Engineer: What surface does the binder cover on this ArsR family transcriptional regulator from a Candidatus Bathyarchaeota archaeon? The binder is a nanobody, and both chains are numbered sequentially, without an antibody scheme.

Target: MASDIMKRLRAAEEAFSNERLRWVIGRRRIILETGEVDEKRLDETISKIAEDEIKRHLIILELKSSGPLTISEISERTGLPVSEVLNHIIALKWRRAVDVVGEKGDEYLFGVLEG

Starting binder: QVQLQESGGGLVQAGGSLRLSCAASGSISGIYRAGWYRQAPGKEREFVAGIFIFSWTLYADSVKGRFTISRDNAKNTVYLQMNSLKPEDTAVYYCAVTDSEGGRILSIREEDYDYWGQGTQVTVSS

Computed backbone of the complex, before any changes:
Amino acid sequence: MASDIMKRLRAAEEAFSNERLRWVIGRRRIILETGEVDEKRLDETISKIAEDEIKRHLIILELKSSGPLTISEISERTGLPVSEVLNHIIALKWRRAVDVVGEKGDEYLFGVLEG
Amino acid sequence: QVQLQESGGGLVQAGGSLRLSCAASGSISGIYRAGWYRQAPGKEREFVAGIFIFSWTLYADSVKGRFTISRDNAKNTVYLQMNSLKPEDTAVYYCAVTDSEGGRILSIREEDYDYWGQGTQVTVSS
Repeated sequence: MASDIMKRLRAAEEAFSNERLRWVIGRRRIILETGEVDEKRLDETISKIAEDEIKRHLIILELKSSGPLTISEISERTGLPVSEVLNHIIALKWRRAVDVVGEKGDEYLFGVLEG
Repeated sequence: QVQLQESGGGLVQAGGSLRLSCAASGSISGIYRAGWYRQAPGKEREFVAGIFIFSWTLYADSVKGRFTISRDNAKNTVYLQMNSLKPEDTAVYYCAVTDSEGGRILSIREEDYDYWGQGTQVTVSS
């Protein structure tokens, strides 16, 4: 398996290729030149959006490499708390990146959707 | 055209703390990417910590939870707070920066950093 640093770097590269983040990155200088938005606040917002996307890409990478997993299994593999994994899976399901594909014991199995 | 001045190294007992600073001066427009690397005697230089766009950070597994990279854009300065130091952390620590928005947004490859400091020695005694 790739080291934690290399997985995180790959996930960050994918997150920063995200159209929403690329748009904000491209306009950051212009936004700050208006004087209406504090640099620290803008960077904190961008950083939060980026971190959420990085975590979602880490989850996707685990699902692609391992096949369908439960929330508990995703939590173990990513090191993210179960509550965070659940929230990210909900967001990923809303954008149709993952869905329930089966069951394992009392838990649903989530897998990556093609396309 | 850009000079990096590292400071804050020295001798410290195991379990102690040090804070490294890296001040960039000269014709720098801002710190776009910055990192700390270290080299122990007889070993290859290795990545320690990086701070990237929007203060996003990345740490080597061996230092995660103990070291914190930060920066002060107003001072063009990068910091490495090192806590819970171990003898294994003994090395010369190098600061690396780039002020260019061109090229890769994220990289830990040494070739992707334009400016390097001369290094500061950190020695952790048992």

Analyst: A helical surface, where the target's I5, L9, A12, F16, I25, I46 and I54 form a hydrophobic patch among charged residues such as R8, E13, R28, D43 and E51. The binder covers it mainly with I53, F54, W56 and L58 in CDR2 and L106 in CDR3. All the structures here are computed models, and the outcomes are predicted from them rather than measured.

Engineer: Take the starting binder as the template. Its I105, in CDR3, has no steady target contact. Is I105→L likely to harm binding?

Analyst: No, it is predicted to help, and this mutant becomes the template. L105 makes no steady contact either, and the binder's I53 loses the target's I25, so the contacts don't explain the gain.

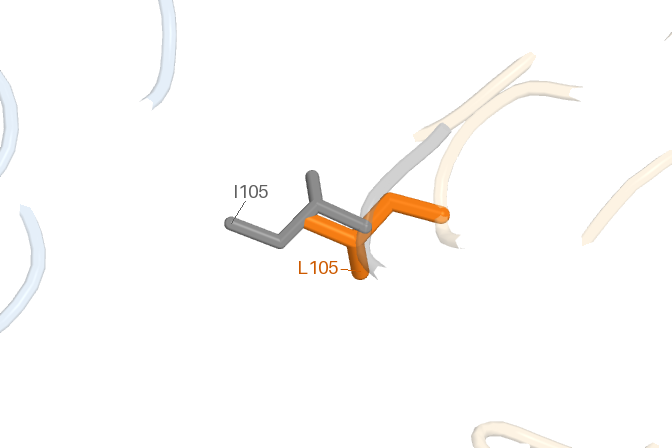
The binder's I105→L, with no target residue close enough to draw; close-ups show old side chains in gray, new ones in orange and target residues in blue. Here and below, any dashes link polar atoms that lie close in one sampled model; only those that persist from model to model count as bonds in the text.

Engineer: In CDR2, W56 packs against the target's A12, F16 and I54 and hydrogen-bonds to E51, L58 rests on I5 and R8, and Y59 grazes I5. What does W56→L + L58→V + Y59→W do to binding?

Analyst: Predicted binding weakens, and the model finds no reliable pose. Shrinking two packing residues while enlarging a neighbor may spoil the fit, but no single change can be blamed.

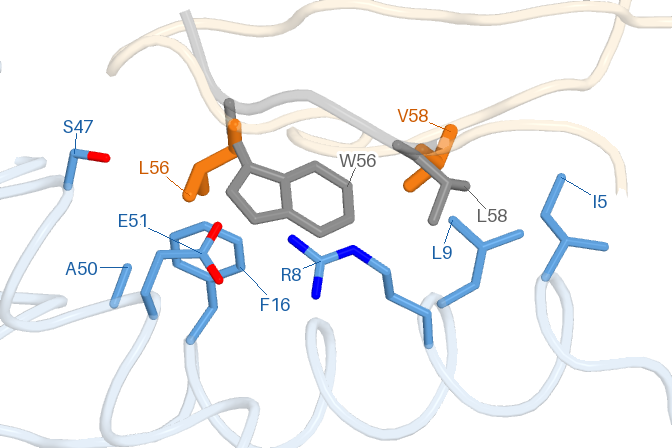
W56→L and L58→V among target residues including I5, R8, F16 and E51.

Engineer: T57 in CDR2 only brushes the target's R8. Does T57→Q improve complementarity?

Analyst: No, predicted binding is about the same, so the template keeps T57. Glutamine also just brushes R8, and its extra reach apparently finds no partner.

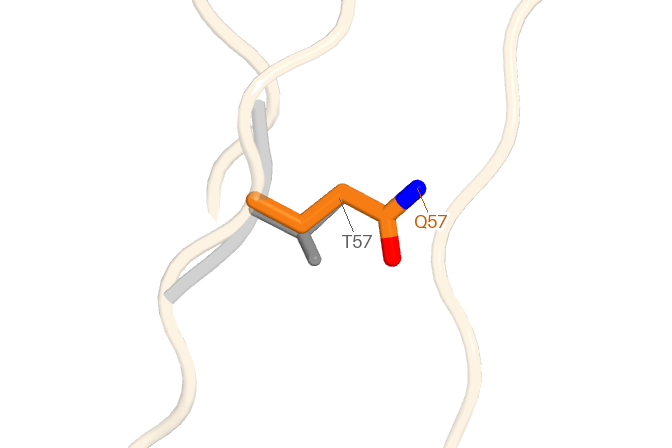
T57→Q, with no target residue close enough to draw.

Engineer: S55 in CDR2 grazes the target's S47, while T98 and E110 in CDR3 have no steady contact. Does S55→N + T98→S + E110→A weaken or strengthen the grip?

Analyst: It is predicted to weaken it. None of the new residues holds a contact, and the target's F16 trades the binder's F54 for L105. The effect may be indirect, through loop shape.

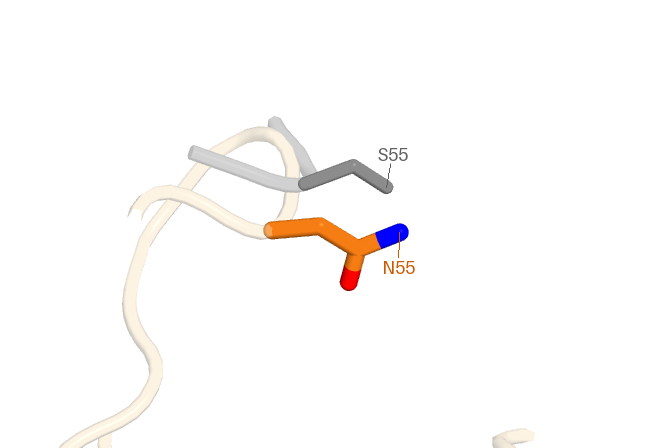
S55→N, with no target residue near enough to show.

Engineer: L58 sits against the target's I5 and R8. If the binder carried L58→F alone, would binding get stronger?

Analyst: No, it is predicted to become far weaker, with no dependable pose. With the surrounding residues as they are, the larger, rigid ring may lack room.

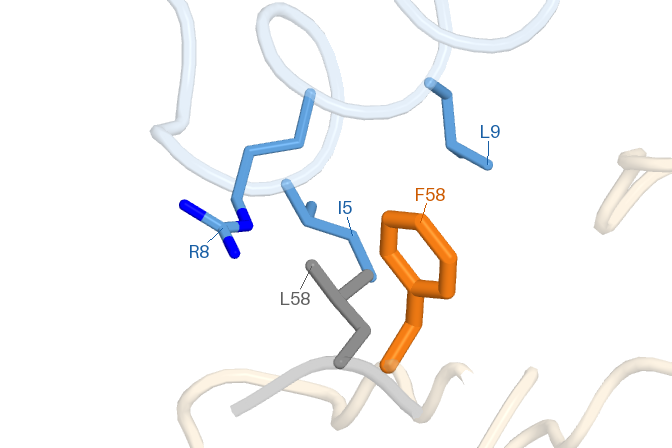
L58→F beside the target's I5, R8 and L9.

Engineer: T57 brushes the target's R8. In CDR3, L106 packs against L9, A12, E13 and F16, and I108 skims I5, M6 and L9. I need a binder at least as good as the template. Does T57→N + L106→R + I108→F clear that bar?

Analyst: No, it falls far short in the prediction, and no convincing complex forms. Arginine brings a charge onto a largely hydrophobic patch, a plausible cause, though the other changes could contribute.

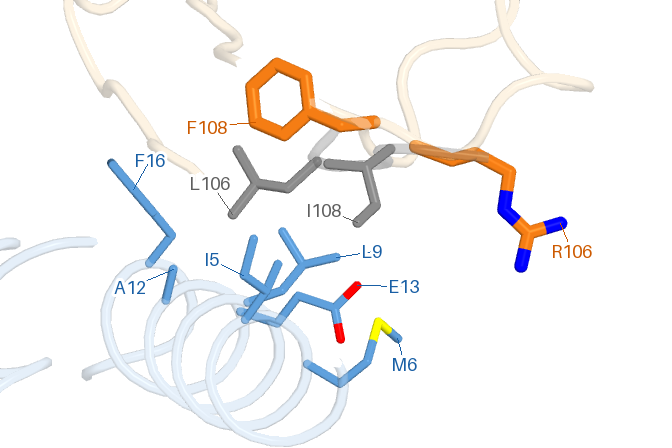
L106→R and I108→F, laid onto the template's pose, near the target's I5, L9, A12 and F16.

Engineer: In CDR3, R104 forms a salt bridge with the target's E13, L106 covers that same patch, and S107 grazes L9. Is R104→G + L106→I + S107→N likely to be harmful?

Analyst: No, it is predicted to be roughly neutral, and the template stays. G104 and N107 have no steady contact, I106 keeps only F16, and the binder's F54 lets go of F16. In possible compensation, the binder's W56 picks up the target's R8, and D61 hydrogen-bonds to the I5 backbone. The salt bridge looks dispensable here.

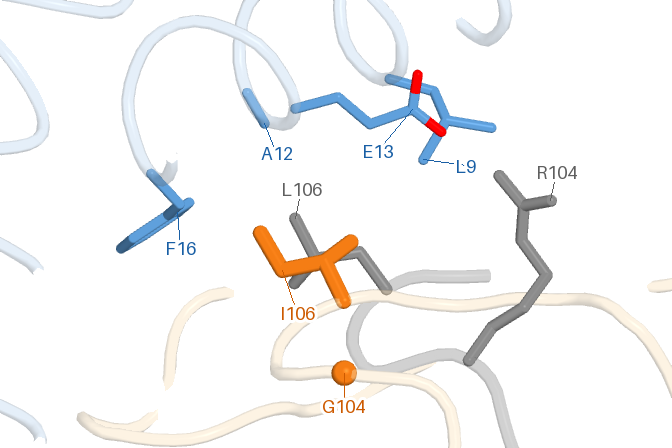
L106→I and R104→G by the target's L9, A12, E13 and F16.

Engineer: F54 in CDR2 lies against the target's F16, I25, R28, D43 and I46. What consequence does F54→M have?

Analyst: Computed binding becomes weaker, and the pose is uncertain. Methionine is hydrophobic but flexible, which suggests this site values the flat, rigid ring.

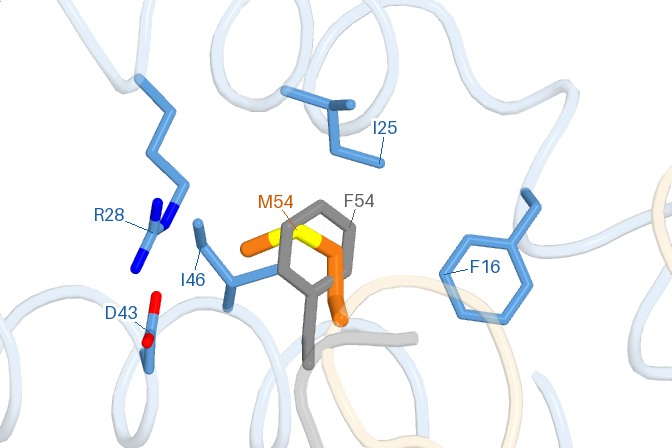
F54→M amid the target's F16, I25, R28, D43 and I46.

Engineer: W56 still touches the target's A12, F16 and I54, with its hydrogen bond to E51. Does W56→V improve complementarity?

Analyst: Yes, predicted binding improves greatly, and this becomes the template. The pose shifts, with V56 against the target's S47. The binder's S55 and the I53 backbone now hydrogen-bond to S47, and the T57 backbone to R8, although I53 loses F16 and F54 loses F16 and I25. Tryptophan's bulk may have kept the loop from settling. Leucine here fared worse, but came with other changes.

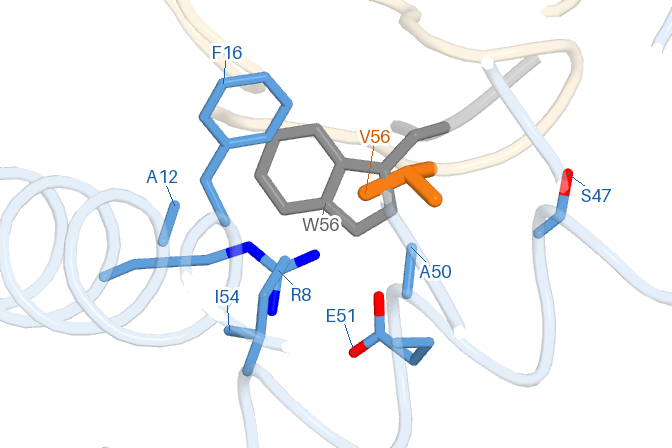
W56→V near target residues including A12, F16, S47, E51 and I54.

Engineer: On this template, L58 contacts the target's I5, R8 and L9. Does L58→F weaken or strengthen the grip now?

Analyst: It weakens the predicted grip. F58 keeps those contacts and adds A12, and the binder's F54 and L106 gain contacts too. But I53 and S55 lose their hydrogen bonds to the target's S47, only one new one forms there, from the F54 backbone, and L105 leaves A12. The ring seems to fit at its neighbors' expense.

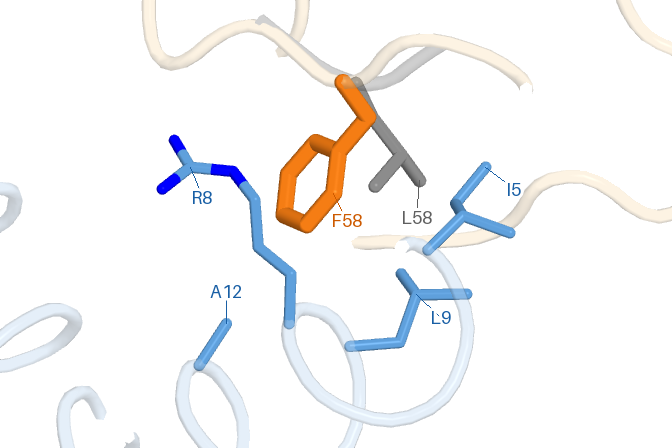
L58→F against the target's I5, R8, L9 and A12.

Engineer: S55 hydrogen-bonds to the target's S47, V56 packs against it, and T98 has no steady contact. With S55→N + V56→W + T98→V, would binding get stronger?

Analyst: No, it is expected to weaken. The pose shifts, and W56 regains its old contacts with A12, F16, I54 and E51. N55 only grazes S47, V98 holds nothing, and the binder's I53, T57 and D61 lose hydrogen bonds. That fits the idea of an oversized tryptophan, though asparagine may share the blame.

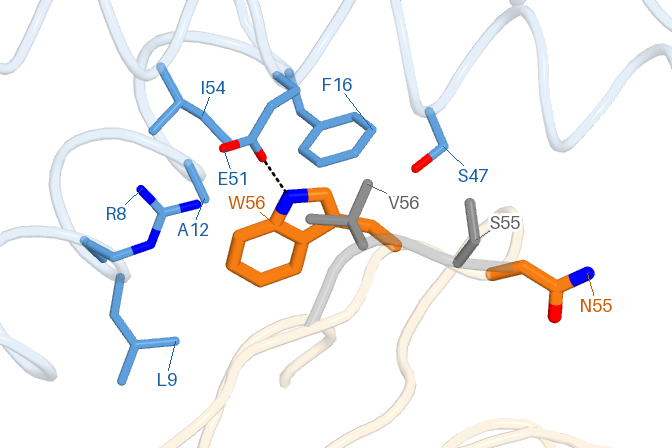
V56→W and S55→N near the target's A12, F16, S47, E51 and I54.

Engineer: S55 bonds to the target's S47, L58 covers I5, R8 and L9, and L106 now meets A12 and I54. Does S55→T + L58→F + L106→V at least match the template?

Analyst: Yes, it surpasses it in the prediction and becomes the template. In a shifted pose, T55 packs against the target's D43, I46 and S47, F58 against R8, L9 and A12, and V106 against A12, E13 and F16. The binder's I53 gives up its S47 hydrogen bond but gains F16, L21 and I25. Since F58 alone was unfavorable, the combination seems to matter: the smaller valine may make room for the ring, while threonine's methyl adds packing.

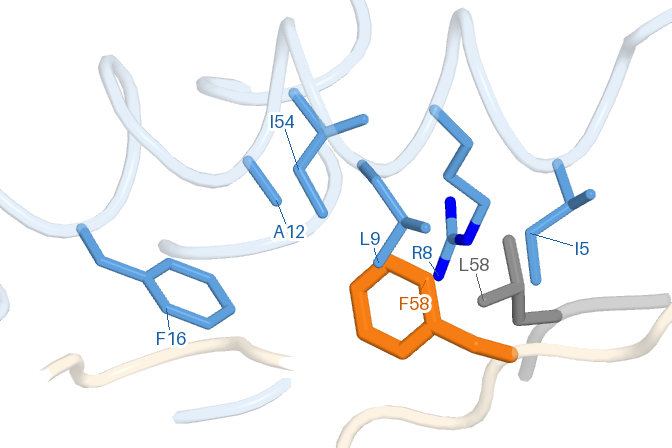
L58→F with target residues including R8, L9, A12 and F16.

Engineer: The binder's S29, in CDR1, has no steady contact. Is S29→H likely to hurt?

Analyst: No, predicted binding hardly changes, and the template keeps serine. Histidine only brushes the target's R29, probably too peripheral a contact to matter.

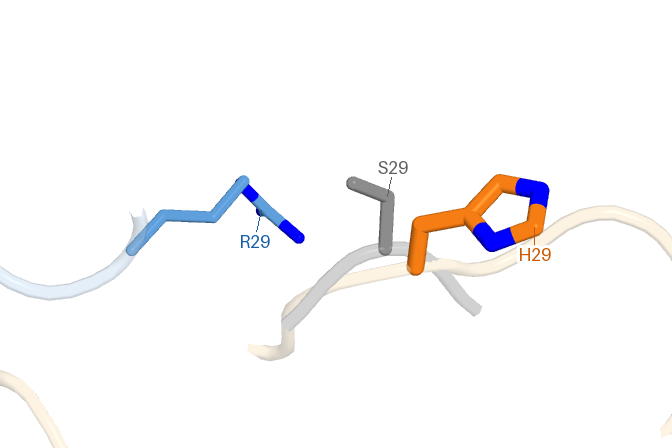
The binder's S29→H near the target's R29.

Engineer: F54 now rests on the target's R28, F58 on R8, L9 and A12, and L105 on F16 and R22. What follows from F54→G + F58→S + L105→A?

Analyst: Predicted binding becomes much weaker, with no trustworthy pose. Stripping these large hydrophobic side chains probably removes too much packing, though their shares can't be separated.

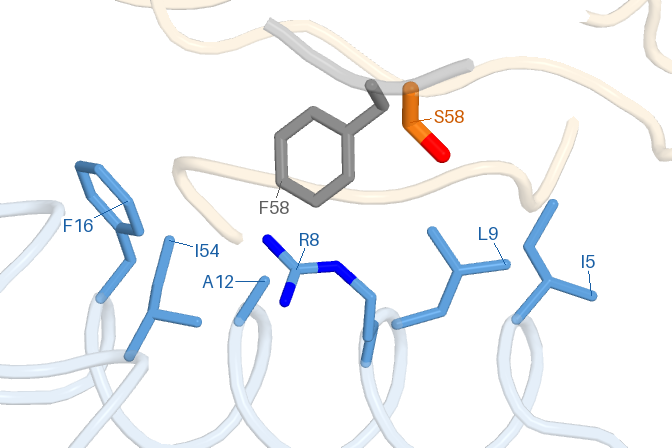
F58→S facing target residues including R8, L9 and A12.

Engineer: F54 lies on the target's R28, Y59 skims I5, and R104 pairs with E13. Does F54→N + Y59→V + R104→I improve complementarity?

Analyst: No, modelled binding worsens. N54 only grazes R28 and D43, V59 still skims I5, and I104 loses the salt bridge. The binder's I53 also leaves L21. New polar links, from the binder's D61 and K64 to the target's S3 and D4, apparently don't compensate. The missing ring is a suspect, but it isn't isolated.

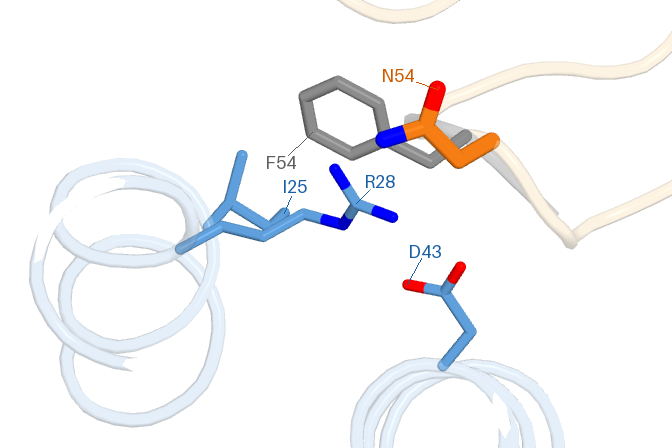
F54→N by the target's I25, R28 and D43.

Engineer: Then take that contact with the target's R28 by itself. Does F54→K weaken or strengthen the grip?

Analyst: It weakens the predicted grip greatly. K54 brushes the target's D43 without forming a salt bridge, while the binder's I53 loses L21 and T55 loses I46 and S47. An aromatic ring can lie against arginine, whereas lysine brings a like charge, so the phenylalanine probably helps seat the loop.

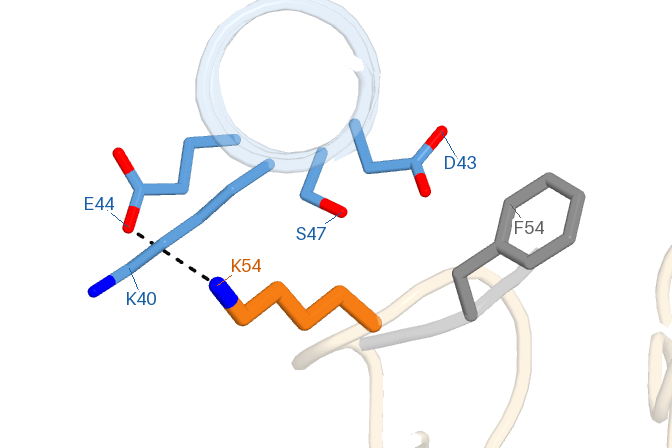
F54→K, with the old binder laid onto the new pose, near the target's K40, D43, E44 and S47.

Engineer: Which design comes out best overall?

Analyst: The current template, carrying S55→T + W56→V + L58→F + I105→L + L106→V. It is predicted to bind far better than the starting binder, and its modelled interface is well defined.

Final binder: QVQLQESGGGLVQAGGSLRLSCAASGSISGIYRAGWYRQAPGKEREFVAGIFIFTVTFYADSVKGRFTISRDNAKNTVYLQMNSLKPEDTAVYYCAVTDSEGGRLVSIREEDYDYWGQGTQVTVSS

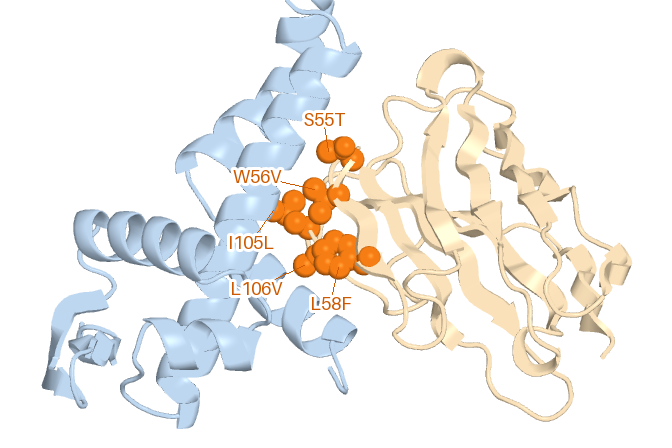
The whole final complex, with the target pale blue, the binder pale orange and side chains that differ from the start as orange spheres.

Engineer: So what does this target want from a binder?

Analyst: The predictions favor closely fitted hydrophobic packing from CDR2 and CDR3. The binder's I53, L105 and V106 gather around the target's F16, with aliphatic side chains suiting that patch. Position 54 favors phenylalanine against the target's R28, since every mutant replacing it fares worse. Position 56 favors compact valine over tryptophan. Phenylalanine at 58 covers the target's R8, L9 and A12, but is favored only alongside T55 and V106.

At the edges, the binder's T57 backbone hydrogen-bonds to the target's R8, and its framework adds F47 on I5, D61 on the D4 and I5 backbone, and N73 on E39. The salt bridge from the binder's R104 to E13 looks less essential.

The predictions argue against bulk at 56, a positive charge at 54 and perhaps 106, and stripping several hydrophobic side chains at once. They also caution against judging a residue by how much it touches, or apart from its neighbors.